Tuning a minibinder against an ester cyclase

The surface this binder covers is a stretch of beta sheet, with neighboring loops and a little helix, on an ester cyclase from the Terrabacteria group. The binder is a helical miniprotein of 89 residues. All structures and binding outcomes here are computed estimates, and none has been measured.

Target sequence: MAGEGNVATVERSIELINRGEVEAAVDVLFARDAVDHDPAPGQGPGRPGFLAFFQGLTTGFPDLRMRPRLVTANEDHVSVAFTVSGTHTGPFLDAPPTGRAFRVSGVEVFRFADGRVAERWGLTDDMGILVQLGLVDPPH

Starting binder sequence: MSEELRRLLARGLAQFARFLIALREMPFSDEEIRAVVEAAFEAYGISPDDEDYERRVKEFVREVLEVGERRLGFRFSPRERRVLEELAR

Structure prediction before any mutation:
């Protein structure tokens, strides 16, 4: 059924990202004109925007690792709760490498059409990343 | 907490509210929505395994609403505010 195939597609894309095969991961997962409702600052439209985003992540964090914790799915939507970790050894956005590691949680929701993601919503503990990298002081 | 950090929290919570608005229009069950919401709050360091999870969620949302609007002038949209007020209730 479509829901089972969609989950397998998400899981495959995570495996590809974890192997550093970002172009393949994005090609497998996202439709060409996929809409990101929660884009990163400066992210362009569609699949090329997702590719640039993940390329930026793996450039800044060559050891980037995404680990799914909970997958919930129905006919055409997949939700993934995950942890993501990495070590800041490359350039990332406007910050030079700090050498520090991070591990945070996040959640993605995908609406699938024709076996690929047509729409994406997502939240990640961005503040936690900044604090752990030493780019922002912790609260308190 | 620094003013900059409080603004980041408020912006993040507004994004979460828009996320919840979108979720409510998707064909997820109430149980599935709860699981996604729990995962989202874990991103703010609030674990569903905490003994006082419901109270901590309410306190967190209420604090960010109060600080963001009353002290920092951050503006939630009317829909974002309504969703957040429901969570803080």
């Amino acid at each position: 059924m479509a829901g089972e195939g969609n989950v397998a597609t998400v899981e495959r894309s995570i495996e590809l990202i974890n192997r550093g095969e970002v172009e393949a991961a994005v090609d497998v997962l996202f439709a060409r004109d996929a809409v990101d409702h929660d884009p990163a600052p400066g992210q362009g439209p569609g699949r090329p925007g997702f590719l640039a985003f993940f390329q930026g992540l793996t450039t800044g964090f060559p050891d980037l690792r995404m680990r799914p914790r909970l997958v919930t799915a129905n006919e055409d939507h997949v939700s993934v709760a995950f942890t993501v970790s990495g070590t800041h050894t490359g350039p990332f956005l406007d910050a030079p490498p700090t050498g520090r590691a991070f591990r945070v949680s996040g959640v993605e929701v995908f609406r699938f059409a024709d076996g690929r993601v047509a729409e994406r919503w997502g939240l990640t503990d961005d503040m936690g990343i900044l604090v752990q990298l030493g780019l922002v002081d912790p609260p308190h | 907490m620094s003013e900059e950090l409080r603004r980041l929290l408020a912006r993040g919570l507004a994004q979460f509210a828009r996320f919840l608005i979108a979720l409510r229009e998707m064909p997820f069950s109430d149980e599935e929505i709860r699981a996604v919401v729990e995962a989202a709050f874990e991103a703010y360091g609030i674990s569903p395994d905490d003994e006082d999870y419901e109270r901590r969620v309410k306190e967190f949302v209420r604090e960010v609403l109060e600080v963001g609007e009353r002290r920092l002038g951050f503006r939630f949209s009317p829909r974002e505010r309504r969703v957040l007020e429901e969570l803080a209730r």

Each design is made from, and compared with, the best design so far, initially the starting binder.

Q: What happens with F19K in the binder's first helix and A43Y in its second?

A: The predicted loss is large. Phe19 lay against the target's Val107, Val109, Trp121 and Leu123, and Ala43 against its Asp125, but now the binder cannot be placed reliably. Lysine probably suits that nonpolar patch badly, though either replacement could be responsible.

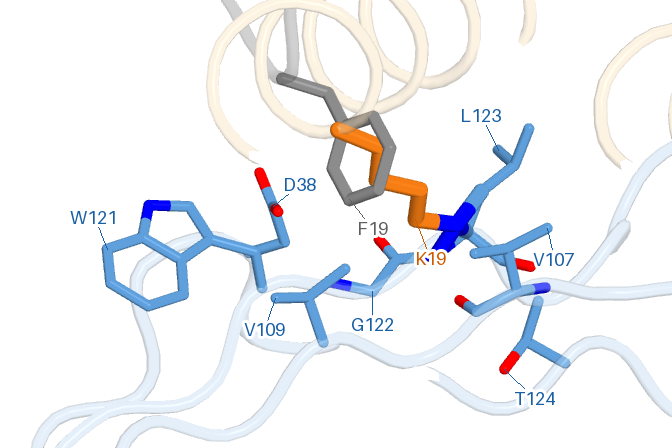
F19K, with the old side chain gray, the new one orange and target residues, including Val107, Val109, Trp121 and Leu123, blue. Throughout, dashed lines are the polar contacts of just the one model drawn; the discussion ignores those that don't recur across predictions.

Q: How do L9A and F19W, both in the first helix, fare?

A: They make a far poorer predicted binder, with no dependable pose. Alanine may lose Leu9's contact with the target's Met127, and tryptophan may be too bulky for the space Phe19 fills.

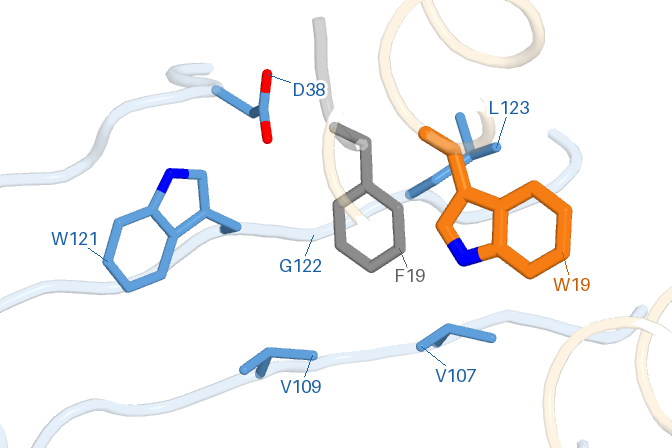
F19W beside target residues Val107, Val109, Trp121 and Leu123.

Q: What does L9R do alone?

A: It brings a large predicted gain and is carried forward. Arginine touches the target's Met127 as leucine did, while the binder's Phe28 loses contact with target Asn74. These contacts do not explain the gain.

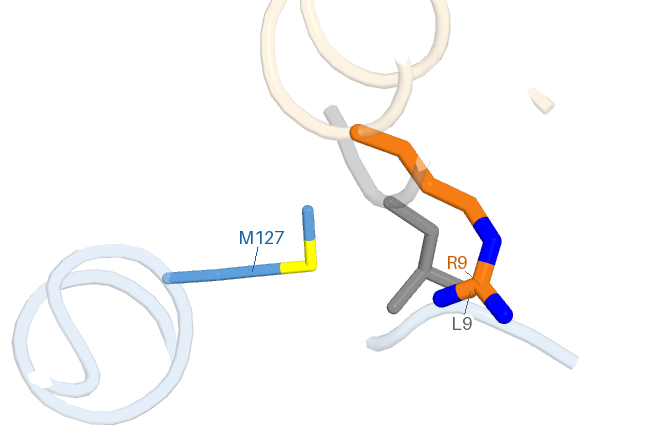
L9R beside the target's Met127.

Q: What about E32Q and E42K in the second helix?

A: The modelled interface improves, and both are kept. Gln32 retains glutamate's contact with the target's Thr72 and adds hydrogen bonds to it and to the Ala73 backbone. Lys42 gives up a salt bridge to target Arg69 and only grazes Ser105, while the binder's Phe28 gains target Ala73 and Asn74. Glutamine's amide can donate hydrogen bonds, unlike glutamate, which may help, but neither replacement is tested alone.

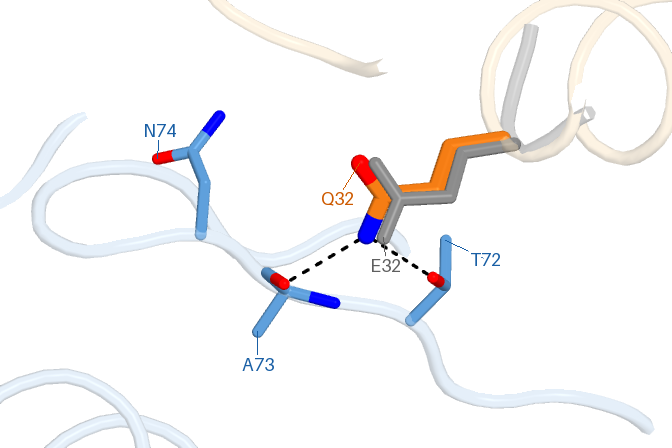
E32Q with target residues Thr72, Ala73 and Asn74.

Q: What follows from L5Y in the first helix and Y44L in the second?

A: This design is less likely to bind, by the model. Tyr5 keeps leucine's contact with target Met127 and also reaches Val136 and Pro139, but Leu44 loses tyrosine's hold on target Leu123. New loop contacts may not make up for lost packing on the sheet.

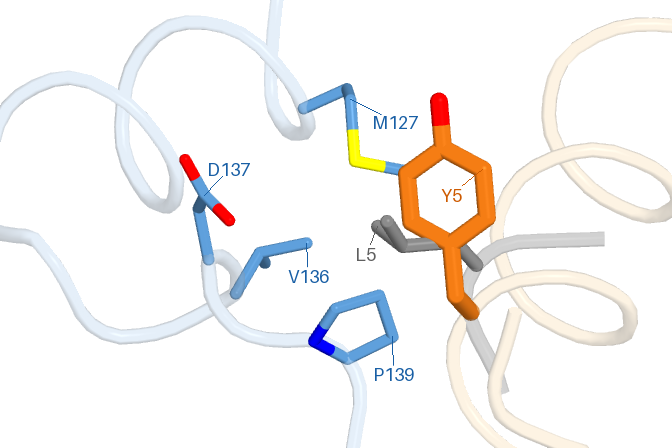
L5Y near the target's Met127, Val136 and Pro139.

Q: How does P27G, in the loop between those helices, turn out?

A: It is a poorer predicted binder. Pro27 rested on target His77 and made a backbone hydrogen bond to Asn74, which glycine merely brushes. The binder shifts, its Met26 takes over the bond, and its Ala22 leaves target Trp121. Proline's rigidity probably helps shape this loop.

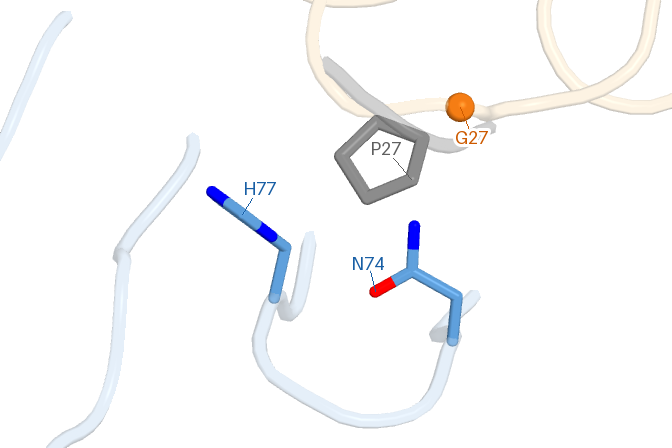
P27G beside target residues Asn74 and His77.

Q: What if M1L, at the binder's tip, is paired with F28S in the loop?

A: The modelled interface deteriorates sharply, leaving no reliable pose. Met1 touched target Pro139, and Phe28 sat among the target's Ala73, Asn74, His77 and Val109. Small, polar serine is unlikely to fill the ring's space, although M1L may contribute.

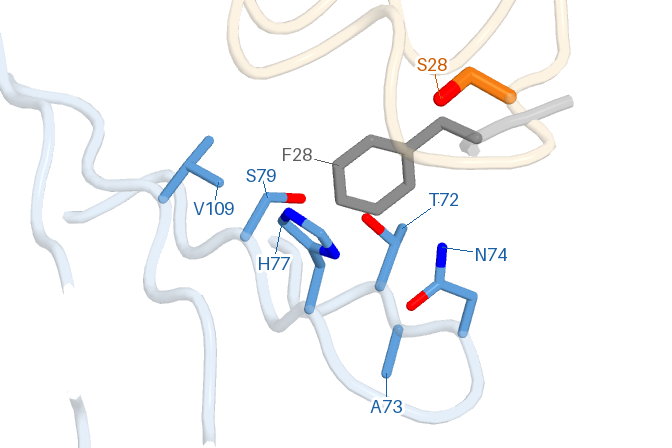
F28S with the target's Ala73, Asn74, His77 and Val109.

Q: And Q15K in the first helix with V36I in the second?

A: Predicted binding is about the same, and neither is kept. Lys15 settles against target Asp38, and Ile36 against target Thr72 and Ser79, which the old side chains only skimmed. Closer contact brings no net benefit here.

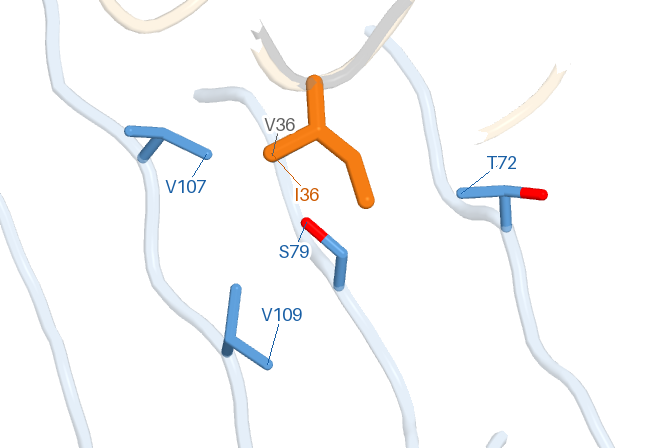
V36I near target residues Thr72, Ser79, Val107 and Val109.

Q: What comes of M26A in the loop and V37I in the second helix?

A: A large predicted loss follows. Met26 spanned the target's His77, Val109 and Trp121, whereas alanine reaches only His77, and the binder's Phe28 also loses target Val109. Position 37 has no lasting target contact either way, so the shorter loop side chain is the likelier cause, though unproven.

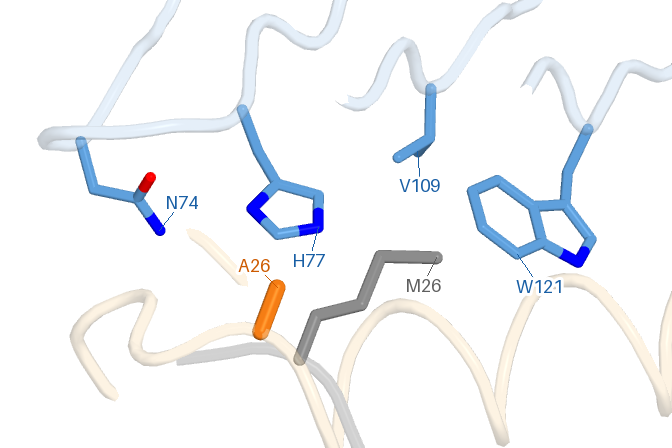
M26A beside the target's His77, Val109 and Trp121.

Q: How does R9F in the first helix compare?

A: The modelled interface deteriorates. Arg9 only grazes target Met127 in the best design so far, and phenylalanine finds no stable partner. The binder's Ala39 loses target Ala81, and its Ala43 loses target Leu123 and Thr124. Since arginine outdoes both leucine and phenylalanine, this edge position may prefer a charged, water-friendly side chain.

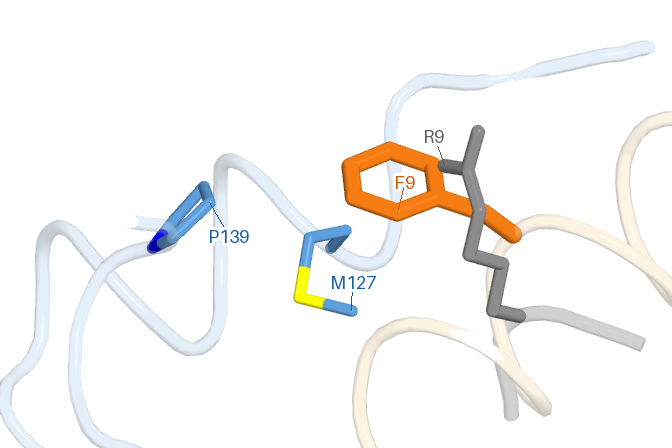
R9F with target residues Met127 and Pro139.

Q: What is the effect of F19A by itself?

A: The design is far less likely to bind, by the model, and has no trustworthy pose. Phe19 covered the target's Val107, Val109, Trp121, Gly122 and Leu123. A methyl group cannot span that patch, which suggests that the ring anchors the interface.

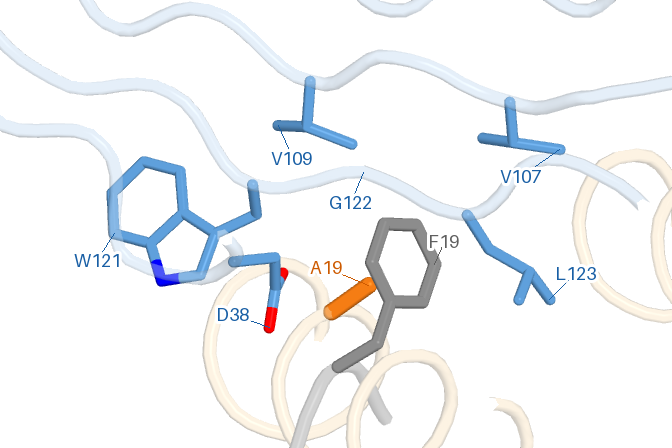
F19A with the target's Val107, Val109, Trp121, Gly122 and Leu123.

Q: What does the loop replacement M26T do?

A: It gives a predicted loss. Threonine keeps target His77 but loses methionine's contacts with Val109 and Trp121, and the binder's Phe28 again slips off target Val109. Like alanine, threonine seems too short to reach these nonpolar partners.

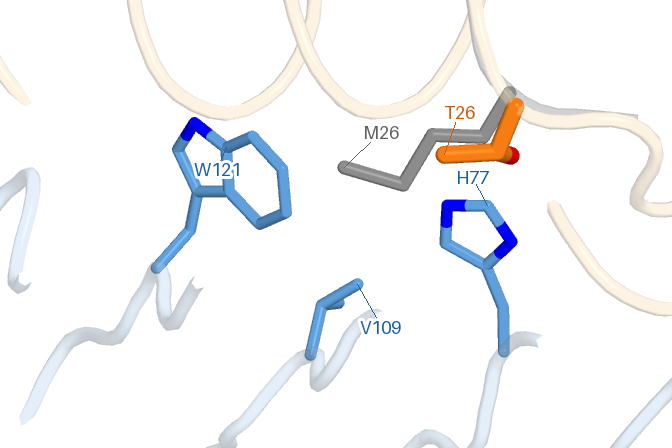
M26T near target residues His77, Val109 and Trp121.

Q: How do R9L and F28R fare together?

A: The result is a much poorer predicted binder that cannot be docked with confidence. R9L undoes the earlier favorable replacement near target Met127, while F28R puts a charge where the ring met target His77 and Val109. Both plausibly hurt.

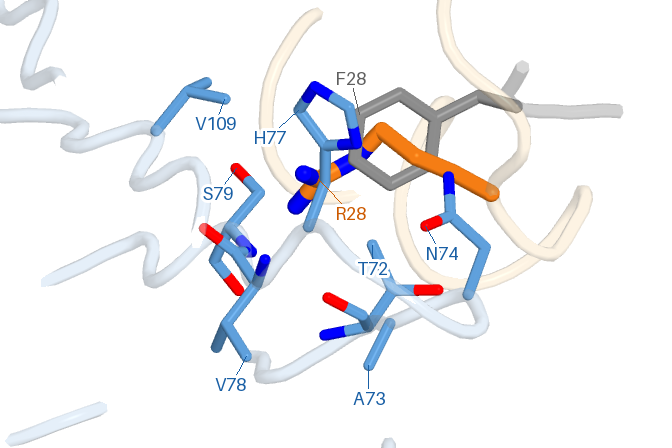
F28R, laid onto the earlier design's pose, near target Ala73, Asn74, His77 and Val109.

Q: What about M26H in the loop with A40F in the second helix?

A: Predicted binding falls steeply, and no convincing pose emerges. Histidine may not match methionine's flexible reach to target Val109 and Trp121. Phenylalanine may also crowd the sheet where Ala40 lightly touched target Val107 and Leu123.

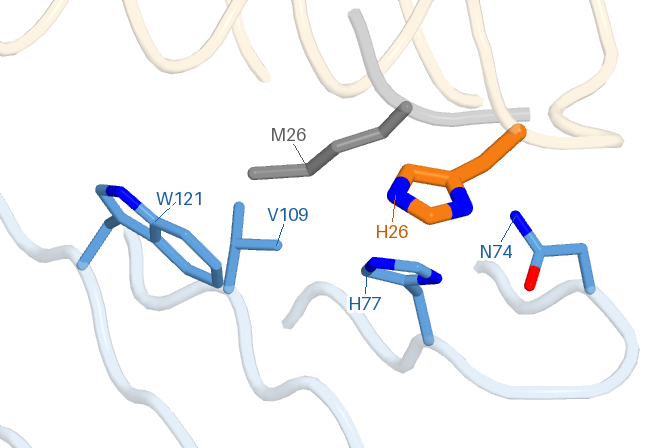
M26H, laid onto the earlier design's pose, near target His77, Val109 and Trp121.

Q: What happens with A22Y in the first helix and Q32I in the second?

A: The model makes binding much less likely and leaves the pose uncertain. Tyrosine may not fit where Ala22 met target Trp121, and isoleucine's side chain cannot form Gln32's hydrogen bonds to target Thr72 and Ala73. The two effects cannot be separated.

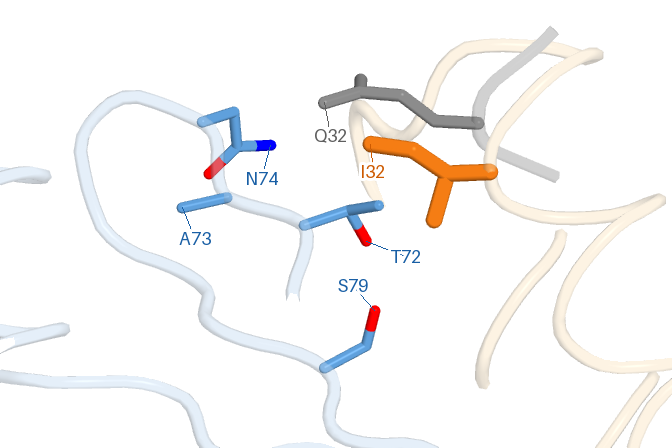
Q32I beside the target's Thr72, Ala73, Asn74 and Ser79.

Q: Where do L5I and A40Q, one in each of these helices, lead?

A: They lead to a large predicted loss. Ile5 gives up leucine's contact with target Met127 and just brushes Pro138. Gln40 grazes target Val107 but no longer Leu123, and the binder's Ala39 and Ala43 lose contacts on the sheet. The longer glutamine may be pushing the second helix away.

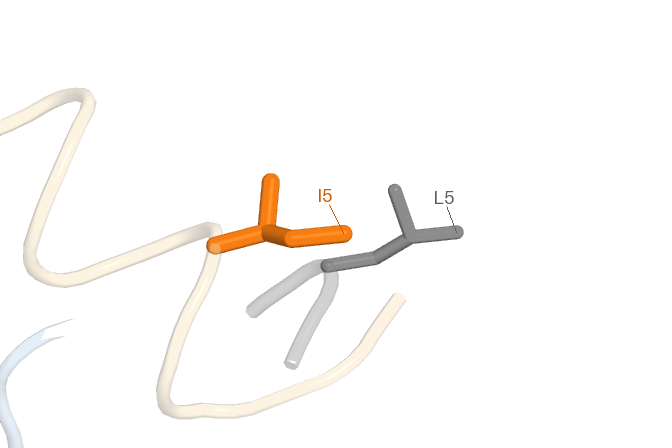
L5I, with the old binder laid onto the new pose and no target residue close enough to draw.

Q: What if F28H in the loop accompanies Y44K in the second helix?

A: The modelled interface deteriorates greatly. His28 touches target Thr72 in place of Ala73, Asn74, His77 and Val109. Lys44 still meets target Leu123, as tyrosine did, but the binder's Ala39 and Ala43 lose sheet contacts. Both new side chains are more polar and probably pack less well here.

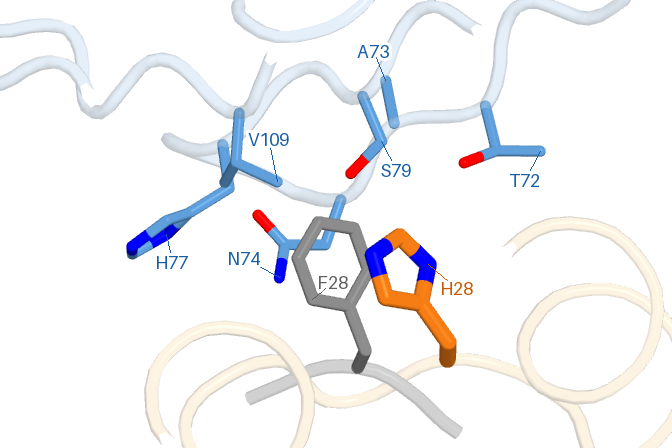
F28H with target residues Thr72, Ala73, Asn74, His77 and Val109.

Q: How does M26E in the loop do with K42R in the second helix?

A: This is a far poorer predicted binder, without a credible pose. Glutamate brings a charge to where methionine lay on target Val109 and Trp121. K42R preserves the charge of a residue that scarcely reached target Ser105, so M26E is the likelier, though unconfirmed, cause.

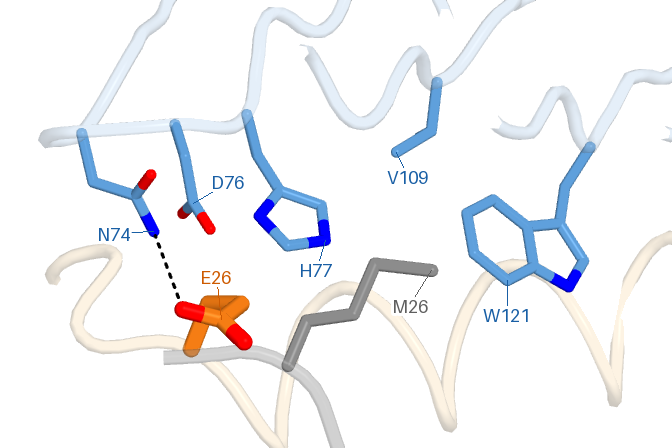
M26E near the target's Asp76, His77, Val109 and Trp121.

The best design overall carries L9R, E32Q and E42K. It is a far better predicted binder than the start, with a confidently modelled interface.

Final binder sequence: MSEELRRLRARGLAQFARFLIALREMPFSDEQIRAVVEAAFKAYGISPDDEDYERRVKEFVREVLEVGERRLGFRFSPRERRVLEELAR

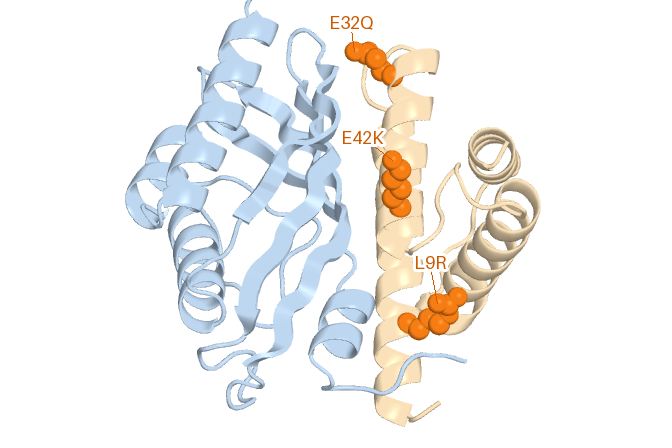
The whole final complex, with the target pale blue, the binder pale orange and side chains that differ from the start as orange spheres.

Against this target, the predictions favor well-fitted nonpolar side chains over its Val107, Val109, Trp121 and Leu123. The binder supplies a phenyl ring at position 19 and a loop with flexible Met26, rigid Pro27 and aromatic Phe28, which also covers target Asn74 and His77. At the edge, binder position 9 does better with arginine than with leucine or phenylalanine.

Paired replacements give less certain support to Phe28, and also to a hydrogen-bonding glutamine at binder position 32, small residues at 22 and 40, leucine at 5 and tyrosine at 44. The predictions argue against shortening or charging the central nonpolar side chains, loosening the loop with glycine, and adding bulk where the helices lie close to the sheet.